# Tuning a nanobody against a Hymenobacter thioredoxin

The target, a thiol-disulfide isomerase/thioredoxin from Hymenobacter: MPVTKATDADFQQLLQDNEKVVVKYYADWCGNCRLFSPKFKRLAEAHEGIAFLDVNAETSPEARKLASVTNLPFFAVFRNGELVETVAASKEEAVASLISRLN

The starting nanobody: EVQLVESGGGVVQPGGSLRLSCAASGFTLSRHPMAWYRQAAGIERELIASISIFGDTTYVDSVKGRFTISRDNSENTMYLQMNSLRAEDTGLYYCARLDSVTNPYLYWGQGTLVTVSS

The two are predicted to dock like this:
């Protein structure tokens, strides 16, 4: 599935509309976030039935606060609109492990 | 070399105020989650306040409403404003850089002593 850009305007609705959601939090100045983008796309293609969201943590503070984002890049998984787990990591293996929590 | 230097501790009466400073060098303070810890005699260091890279703050219940963590990015310095001090706030106060990449934190300052005594 394609990675969807989300903001505070639609983040809650996207969490409600999708049973399983993975969020990558980024900022424009974050080099490790840019380096992770192709990995996140590959993960999205490998996991049908999961919505993959990109959120700019600087411009969407409400979405950022729902996951208690502390650093970047930051990843959160939601099930049925509720936060399940987070990780602050730049390695694909850590994010893949996080996604497995949705099983 | 990464360094954190705390200052501003001292002796104060109950109900008083102090402002602690944490001067950072060797890194950009606003690019890392930061925290204040305190250590009373015979007790493990405890996290009391934290600030994210976005400026989002958290506090333990025992200090919420009395303590304020803040930072001045132009001075590369973090602060802890402590109001309505109580005897149980006595202890050694440390600033810390939190880093979730390899472990919860890598760096501590040497601490600044706060004594709340009548």
């Amino acid at each position: 599935m394609p990675v969807t850009k989300a903001t505070d305007a639609d983040f809650q609705q996207l969490l409600q509309d999708n049973e399983k959601v993975v969020v990558k939090y980024y900022a424009d100045w974050c080099g490790n976030c840019r380096l992770f983008s192709p990995k996140f796309k590959r993960l999205a293609e490998a996991h049908e039935g999961i919505a993959f969201l990109d959120v700019n943590a600087e411009t969407s503070p409400e979405a950022r606060k729902l996951a208690s984002v502390t650093n970047l890049p930051f990843f959160a998984v939601f099930r049925n609109g509720e936060l399940v787990e987070t990780v602050a990591a730049s390695k694909e293996e850590a994010v893949a492990s996080l996604i497995s929590r949705l099983n | 070399e990464v360094q954190l230097v705390e200052s501003g501790g001292g002796v104060v009466q109950p109900g008083g105020s102090l402002r602690l400073s944490c001067a950072a060098s060797g890194f950009t303070l606003s690019r890392h989650p930061m925290a204040w810890y305190r250590q009373a005699a015979g007790i493990e260091r405890e996290l009391i306040a934290s600030i994210s890279i976005f400026g989002d703050t958290t506090y333990v219940d025992s200090v919420k409403g009395r303590f304020t963590i803040s930072r001045d990015n132009s001075e590369n310095t973090m602060y802890l404003q402590m109001n309505s001090l109580r005897a149980e706030d006595t202890g050694l106060y440390y600033c810390a850089r939190l880093d979730s990449v390899t472990n919860p934190y890598l760096y501590w300052g040497q601490g600044t002593l706060v004594t709340v005594s009548s």

The site consists mostly of target loops, including Trp29, Ala57, Glu58, Val69 through Leu72, Ala89 and Ser90, along with helical Asn32 and Arg64 and strand residue Ala88. The nanobody initially meets it with two binding loops, CDR1 and CDR2.

All structures and binding effects here are computed, and none has been measured. Numbering runs sequentially along each chain, not by an antibody scheme, and residues belong to the nanobody unless assigned to the target.

## Design 1: I53T

Ile53 in CDR2 rests against the target's Trp29, Asn71 and Leu72, with a backbone hydrogen bond to target Thr70. Threonine comes out behind the start in the prediction. No reliable binding pose emerges, perhaps because a smaller, more polar side chain covers this greasy patch poorly.

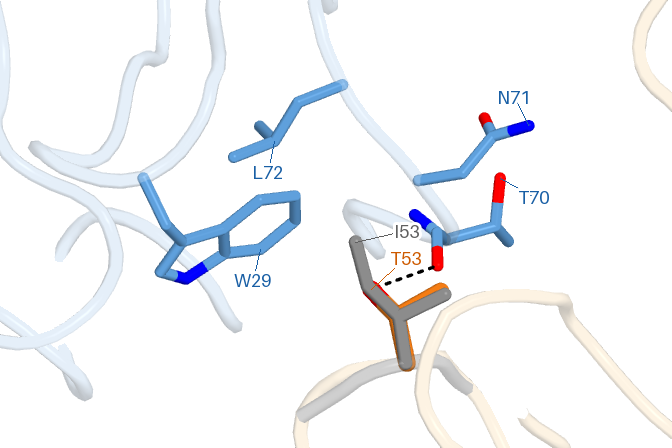
I53T beside Trp29, Thr70, Asn71 and Leu72, with the old side chain gray, the new one orange and these target residues blue. Dashes in these pictures mark polar contacts in a single prediction; only those that persist from model to model count as bonds in the text.

## Design 2: R31L and I53L

Arg31 in CDR1 lies against target Trp29, which Ile53 also touches. With leucine at both positions, the modelled interaction gets weaker. The new contacts are uncertain, and either the lost charge or the altered branching could be responsible.

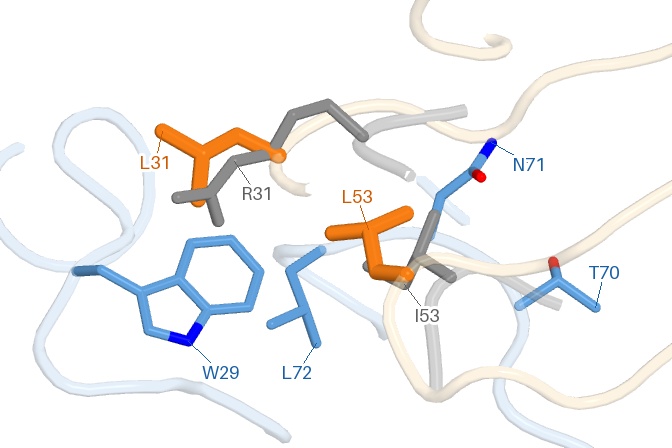
I53L and R31L near target Trp29, Thr70, Asn71 and Leu72.

## Design 3: D56L

Asp56 in CDR2 forms a salt bridge with target Arg64 and touches target Lys65. The swap is expected to hurt. The nanobody cannot be placed confidently, and one possible factor is that leucine offers these basic neighbours no opposite charge.

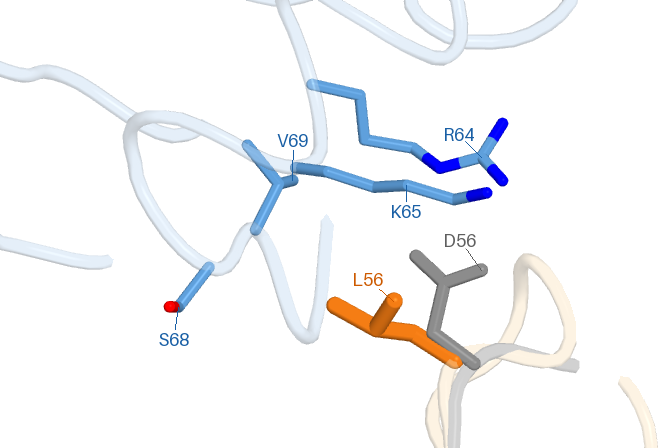
D56L with target Arg64, Lys65, Ser68 and Val69.

## Design 4: S52M, L98E, S100D and L106S

Ser52 in CDR2 touches target Thr70. In CDR3, Ser100 grazes target Ala88, while Leu98 and Leu106 make no lasting contact. This combination scores above the start and becomes the current lead.

Met52 keeps the contact with target Thr70, Asp100 hydrogen-bonds to target Ser90, and Glu98 and Ser106 have no steady partner. Asp56 loses both its salt bridge and its contact with target Lys65. The new bond or methionine's larger surface may compensate, but no swap can be credited alone.

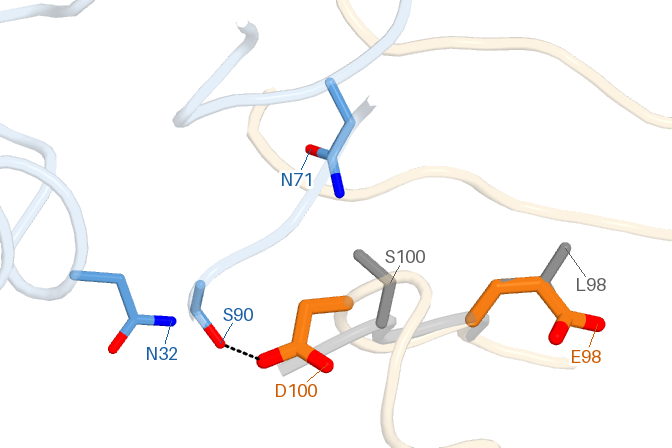
S100D and L98E with target Asn32, Asn71 and Ser90.

## Design 5: F54L

Phe54 in CDR2 nestles among the target's Ala57, Arg64, Val69 and Leu72. The leucine version is expected to be a much weaker binder than the current lead. It has no dependable pose, which suggests that this pocket needs a ring's size and flatness as well as hydrophobicity.

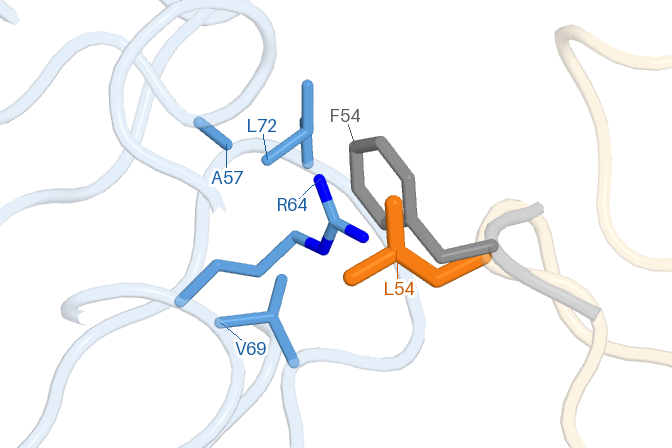
F54L among target Ala57, Arg64, Val69 and Leu72.

## Design 6: R31W and I53H

In the current lead, Arg31 touches target Trp29, while Ile53 meets the target's Asn71 and Leu72 and bonds to its Thr70 backbone. The double swap falls far behind in the prediction. Its placement is unresolved. Two new rings might crowd this area, though their effects cannot be separated.

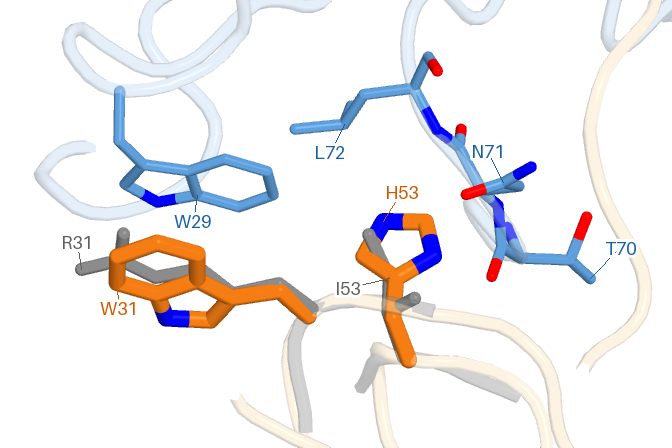
I53H and R31W near target Trp29, Thr70, Asn71 and Leu72.

## Design 7: P33S

Pro33 in CDR1 sits against target Asn71. Serine scores below the current lead and yields no trustworthy contacts. Proline plausibly supplies both a compact contact surface and a stiffer backbone.

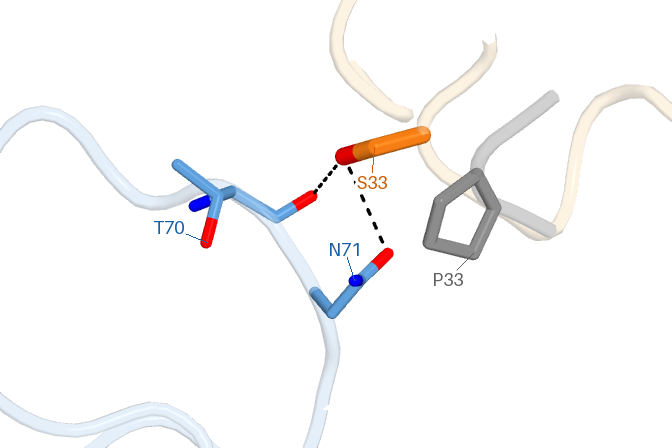
P33S beside target Thr70 and Asn71.

## Design 8: R31M

Here Arg31, the neighbour of target Trp29, changes alone. The modelled interaction gets much weaker, with no settled pose. Methionine is long but neutral, so arginine's flat, charged tip probably matters, perhaps through cation–π attraction to the tryptophan ring.

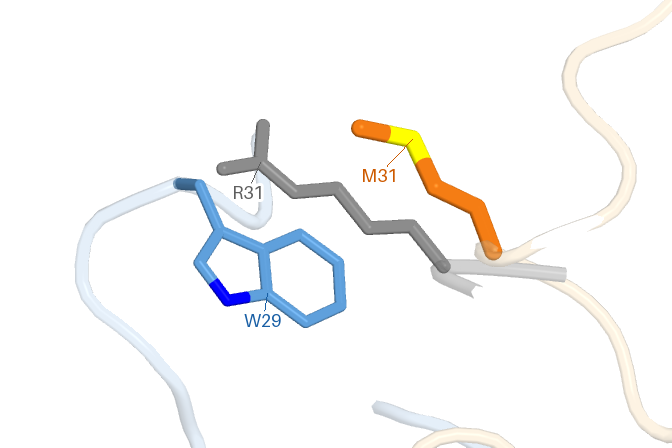
R31M beside target Trp29.

## Design 9: M52L and D100G

Met52 contacts target Thr70, and Asp100 hydrogen-bonds to target Ser90. Together these swaps are expected to hurt, and the resulting geometry is unclear. Glycine removes the bonding side chain and may loosen CDR3, but leucine could also fit poorly.

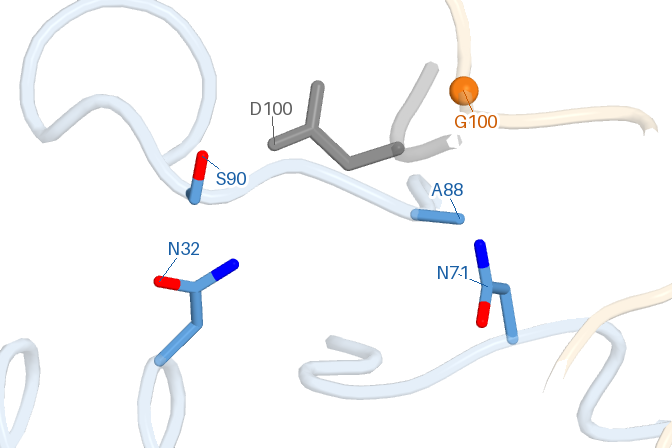
D100G with target Asn32, Asn71, Ala88 and Ser90.

## Design 10: D56E

Asp56 now only brushes target Val69. Glutamate, with the same charge and one more carbon, scores far below the current lead. No convincing pose appears, and so faint an original contact does not explain so large a drop.

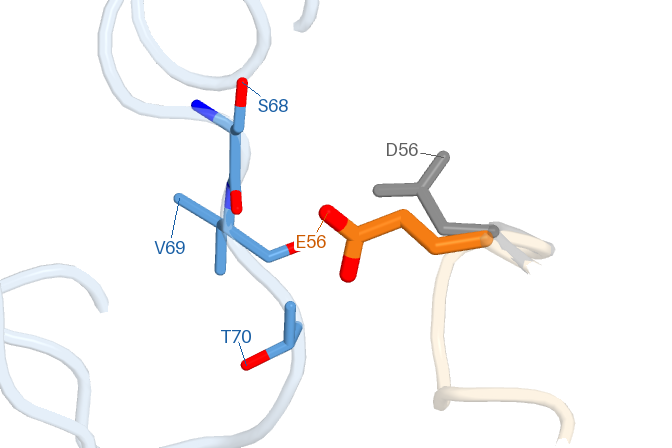
D56E near target Ser68, Val69 and Thr70.

## Design 11: T58K

Thr58 in CDR2 has no consistent contact with the target. Lysine comes out ahead in the prediction, making this the current lead. Lys58 has no steady partner either, but Ile53 regains target Trp29 while Asp100 loses its bond to target Ser90. The benefit may be indirect, through loop shape or overall charge.

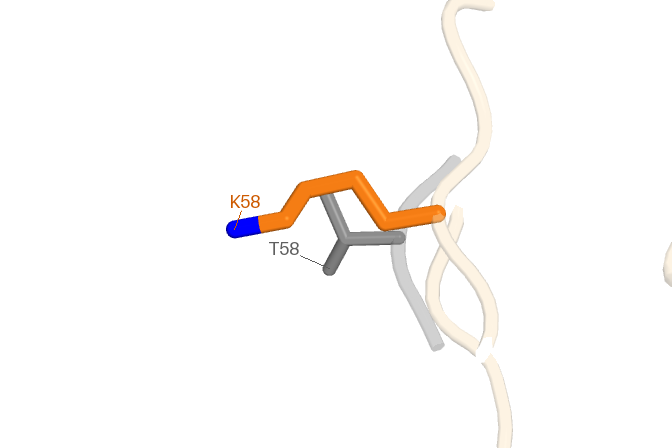
T58K, with no target residue near enough to draw.

## Design 12: F54E and V101E

Phe54 occupies its pocket, and Val101 in CDR3 leans on the target's Ala88 and Ala89. With two glutamates, the design is expected to be a far weaker binder. It finds no clear position on the target. Putting charge against largely nonpolar surfaces is a likely cost at either site.

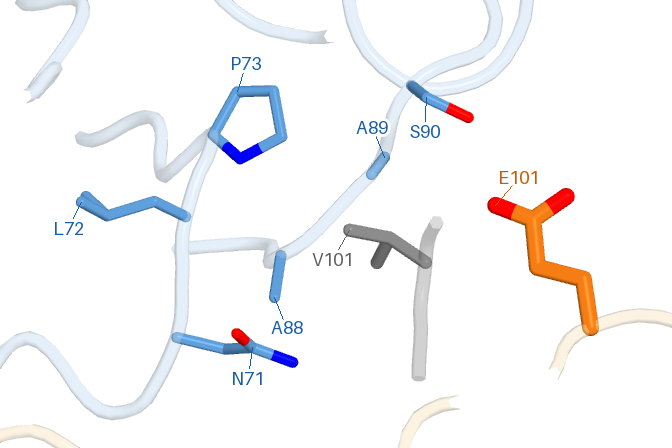
V101E with target Asn71, Leu72, Pro73, Ala88, Ala89 and Ser90.

## Design 13: P33V and I53H

Pro33 touches target Asn71, and Ile53 spans the target's Trp29 and Thr70 through Leu72. This pair scores below the current lead.

In a shifted pose, Val33 hardly reaches target Asn71. His53 keeps most of isoleucine's contacts and adds a hydrogen bond to the target's Leu72 backbone. Target Thr70 gains a backbone bond with Phe54 and a contact with Asp56, Thr102 reaches target Gly31, and Val101 leaves target Ala89. Extra hydrogen bonds need not pay off, possibly because polar groups must shed water to form them.

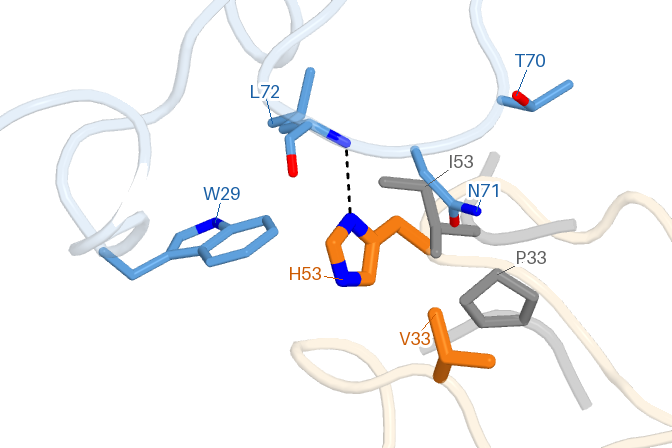
I53H and P33V near target Trp29, Thr70, Asn71 and Leu72.

## Design 14: R31W and M52Q

Arg31 meets target Trp29, and Met52 meets target Thr70. Swapping both weakens the modelled interaction. Each replacement keeps the same partner, so contacts alone do not explain this, although losing arginine's charge would fit the R31M result.

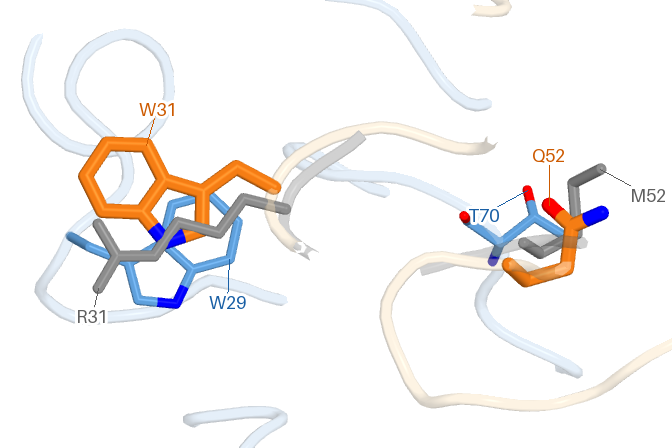
R31W and M52Q with target Trp29 and Thr70.

## Design 15: T102S and P104E

In CDR3, Thr102 touches target Asn32, while Pro104 has no regular partner. The modelled interaction gets stronger, and this becomes the current lead.

Neither new residue holds a target contact. The pose shifts and Glu98 gains a hydrogen bond to target Asn71. Val101 leaves target Ala89, and Ile53 stops pressing against target Thr70 but keeps their backbone bond. Removing proline may let the loop resettle, though neither swap is tested alone.

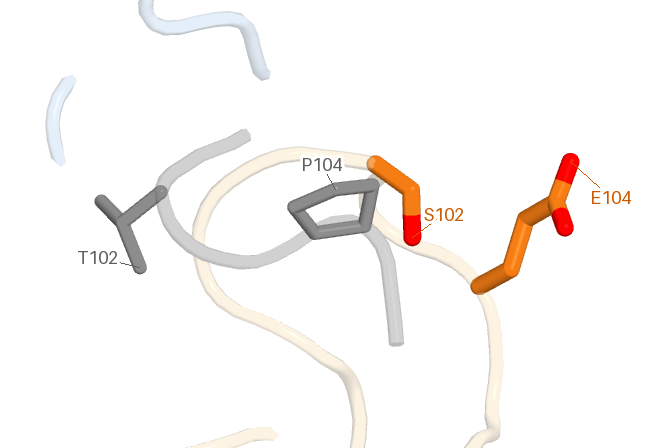
T102S and P104E, with no target residue close enough to show.

## Design 16: R31D, I53V, D56G and E98L

Arg31 and Ile53 both contact target Trp29, with Ile53 also engaging the target's Thr70 through Leu72. Asp56 skims target Val69, and Glu98 bonds to target Asn71. The design comes out far behind in the prediction, without a credible pose. Charge reversal, a smaller hydrophobe, a looser backbone and a lost hydrogen bond could each contribute.

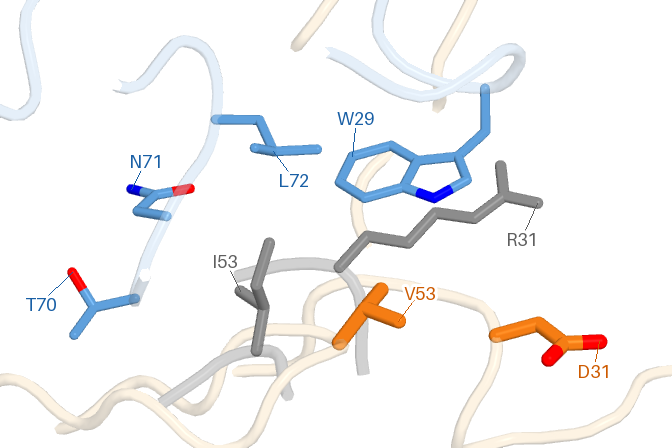
I53V and R31D near target Trp29, Thr70, Asn71 and Leu72.

## What this target wants

Design 15 is the best overall and scores far above the start, with a moderately confident predicted interface. It carries S52M, T58K, L98E, S100D, T102S, P104E and L106S.

Its sequence: EVQLVESGGGVVQPGGSLRLSCAASGFTLSRHPMAWYRQAAGIERELIASIMIFGDTKYVDSVKGRFTISRDNSENTMYLQMNSLRAEDTGLYYCAREDDVSNEYSYWGQGTLVTVSS

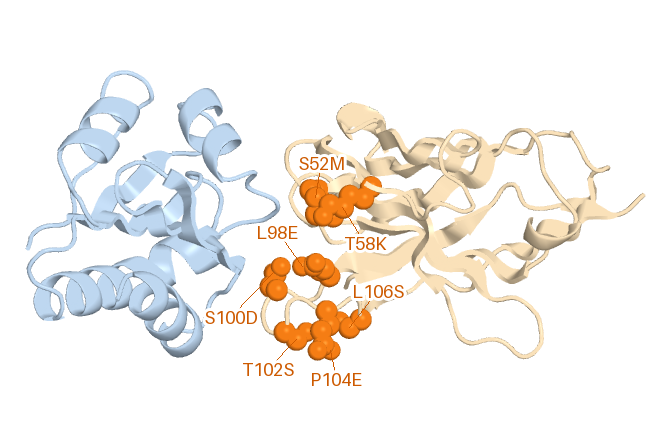
The final complex, with the target pale blue, the nanobody pale orange and side chains that differ from the start as orange spheres.

The predictions favor keeping the original core: positively charged Arg31 against target Trp29, compact Pro33 against target Asn71, and aromatic Phe54 among the target's Ala57, Arg64, Val69 and Leu72. Hydrophobic Ile53 completes it, covering the target's Trp29, Asn71 and Leu72 while bonding to its Thr70 backbone. Met52 on target Thr70 and Glu98 bonded to target Asn71 extend this interface, though neither is tested alone.

The predicted gains come from changes around that core, in CDR2 and CDR3, often at residues with no steady target contact. The predictions argue against removing the positive charge at 31, the proline at 33 or the ring at 54, and against making 53 smaller and more polar. They also favor leaving Asp56 alone, however little it appears to touch.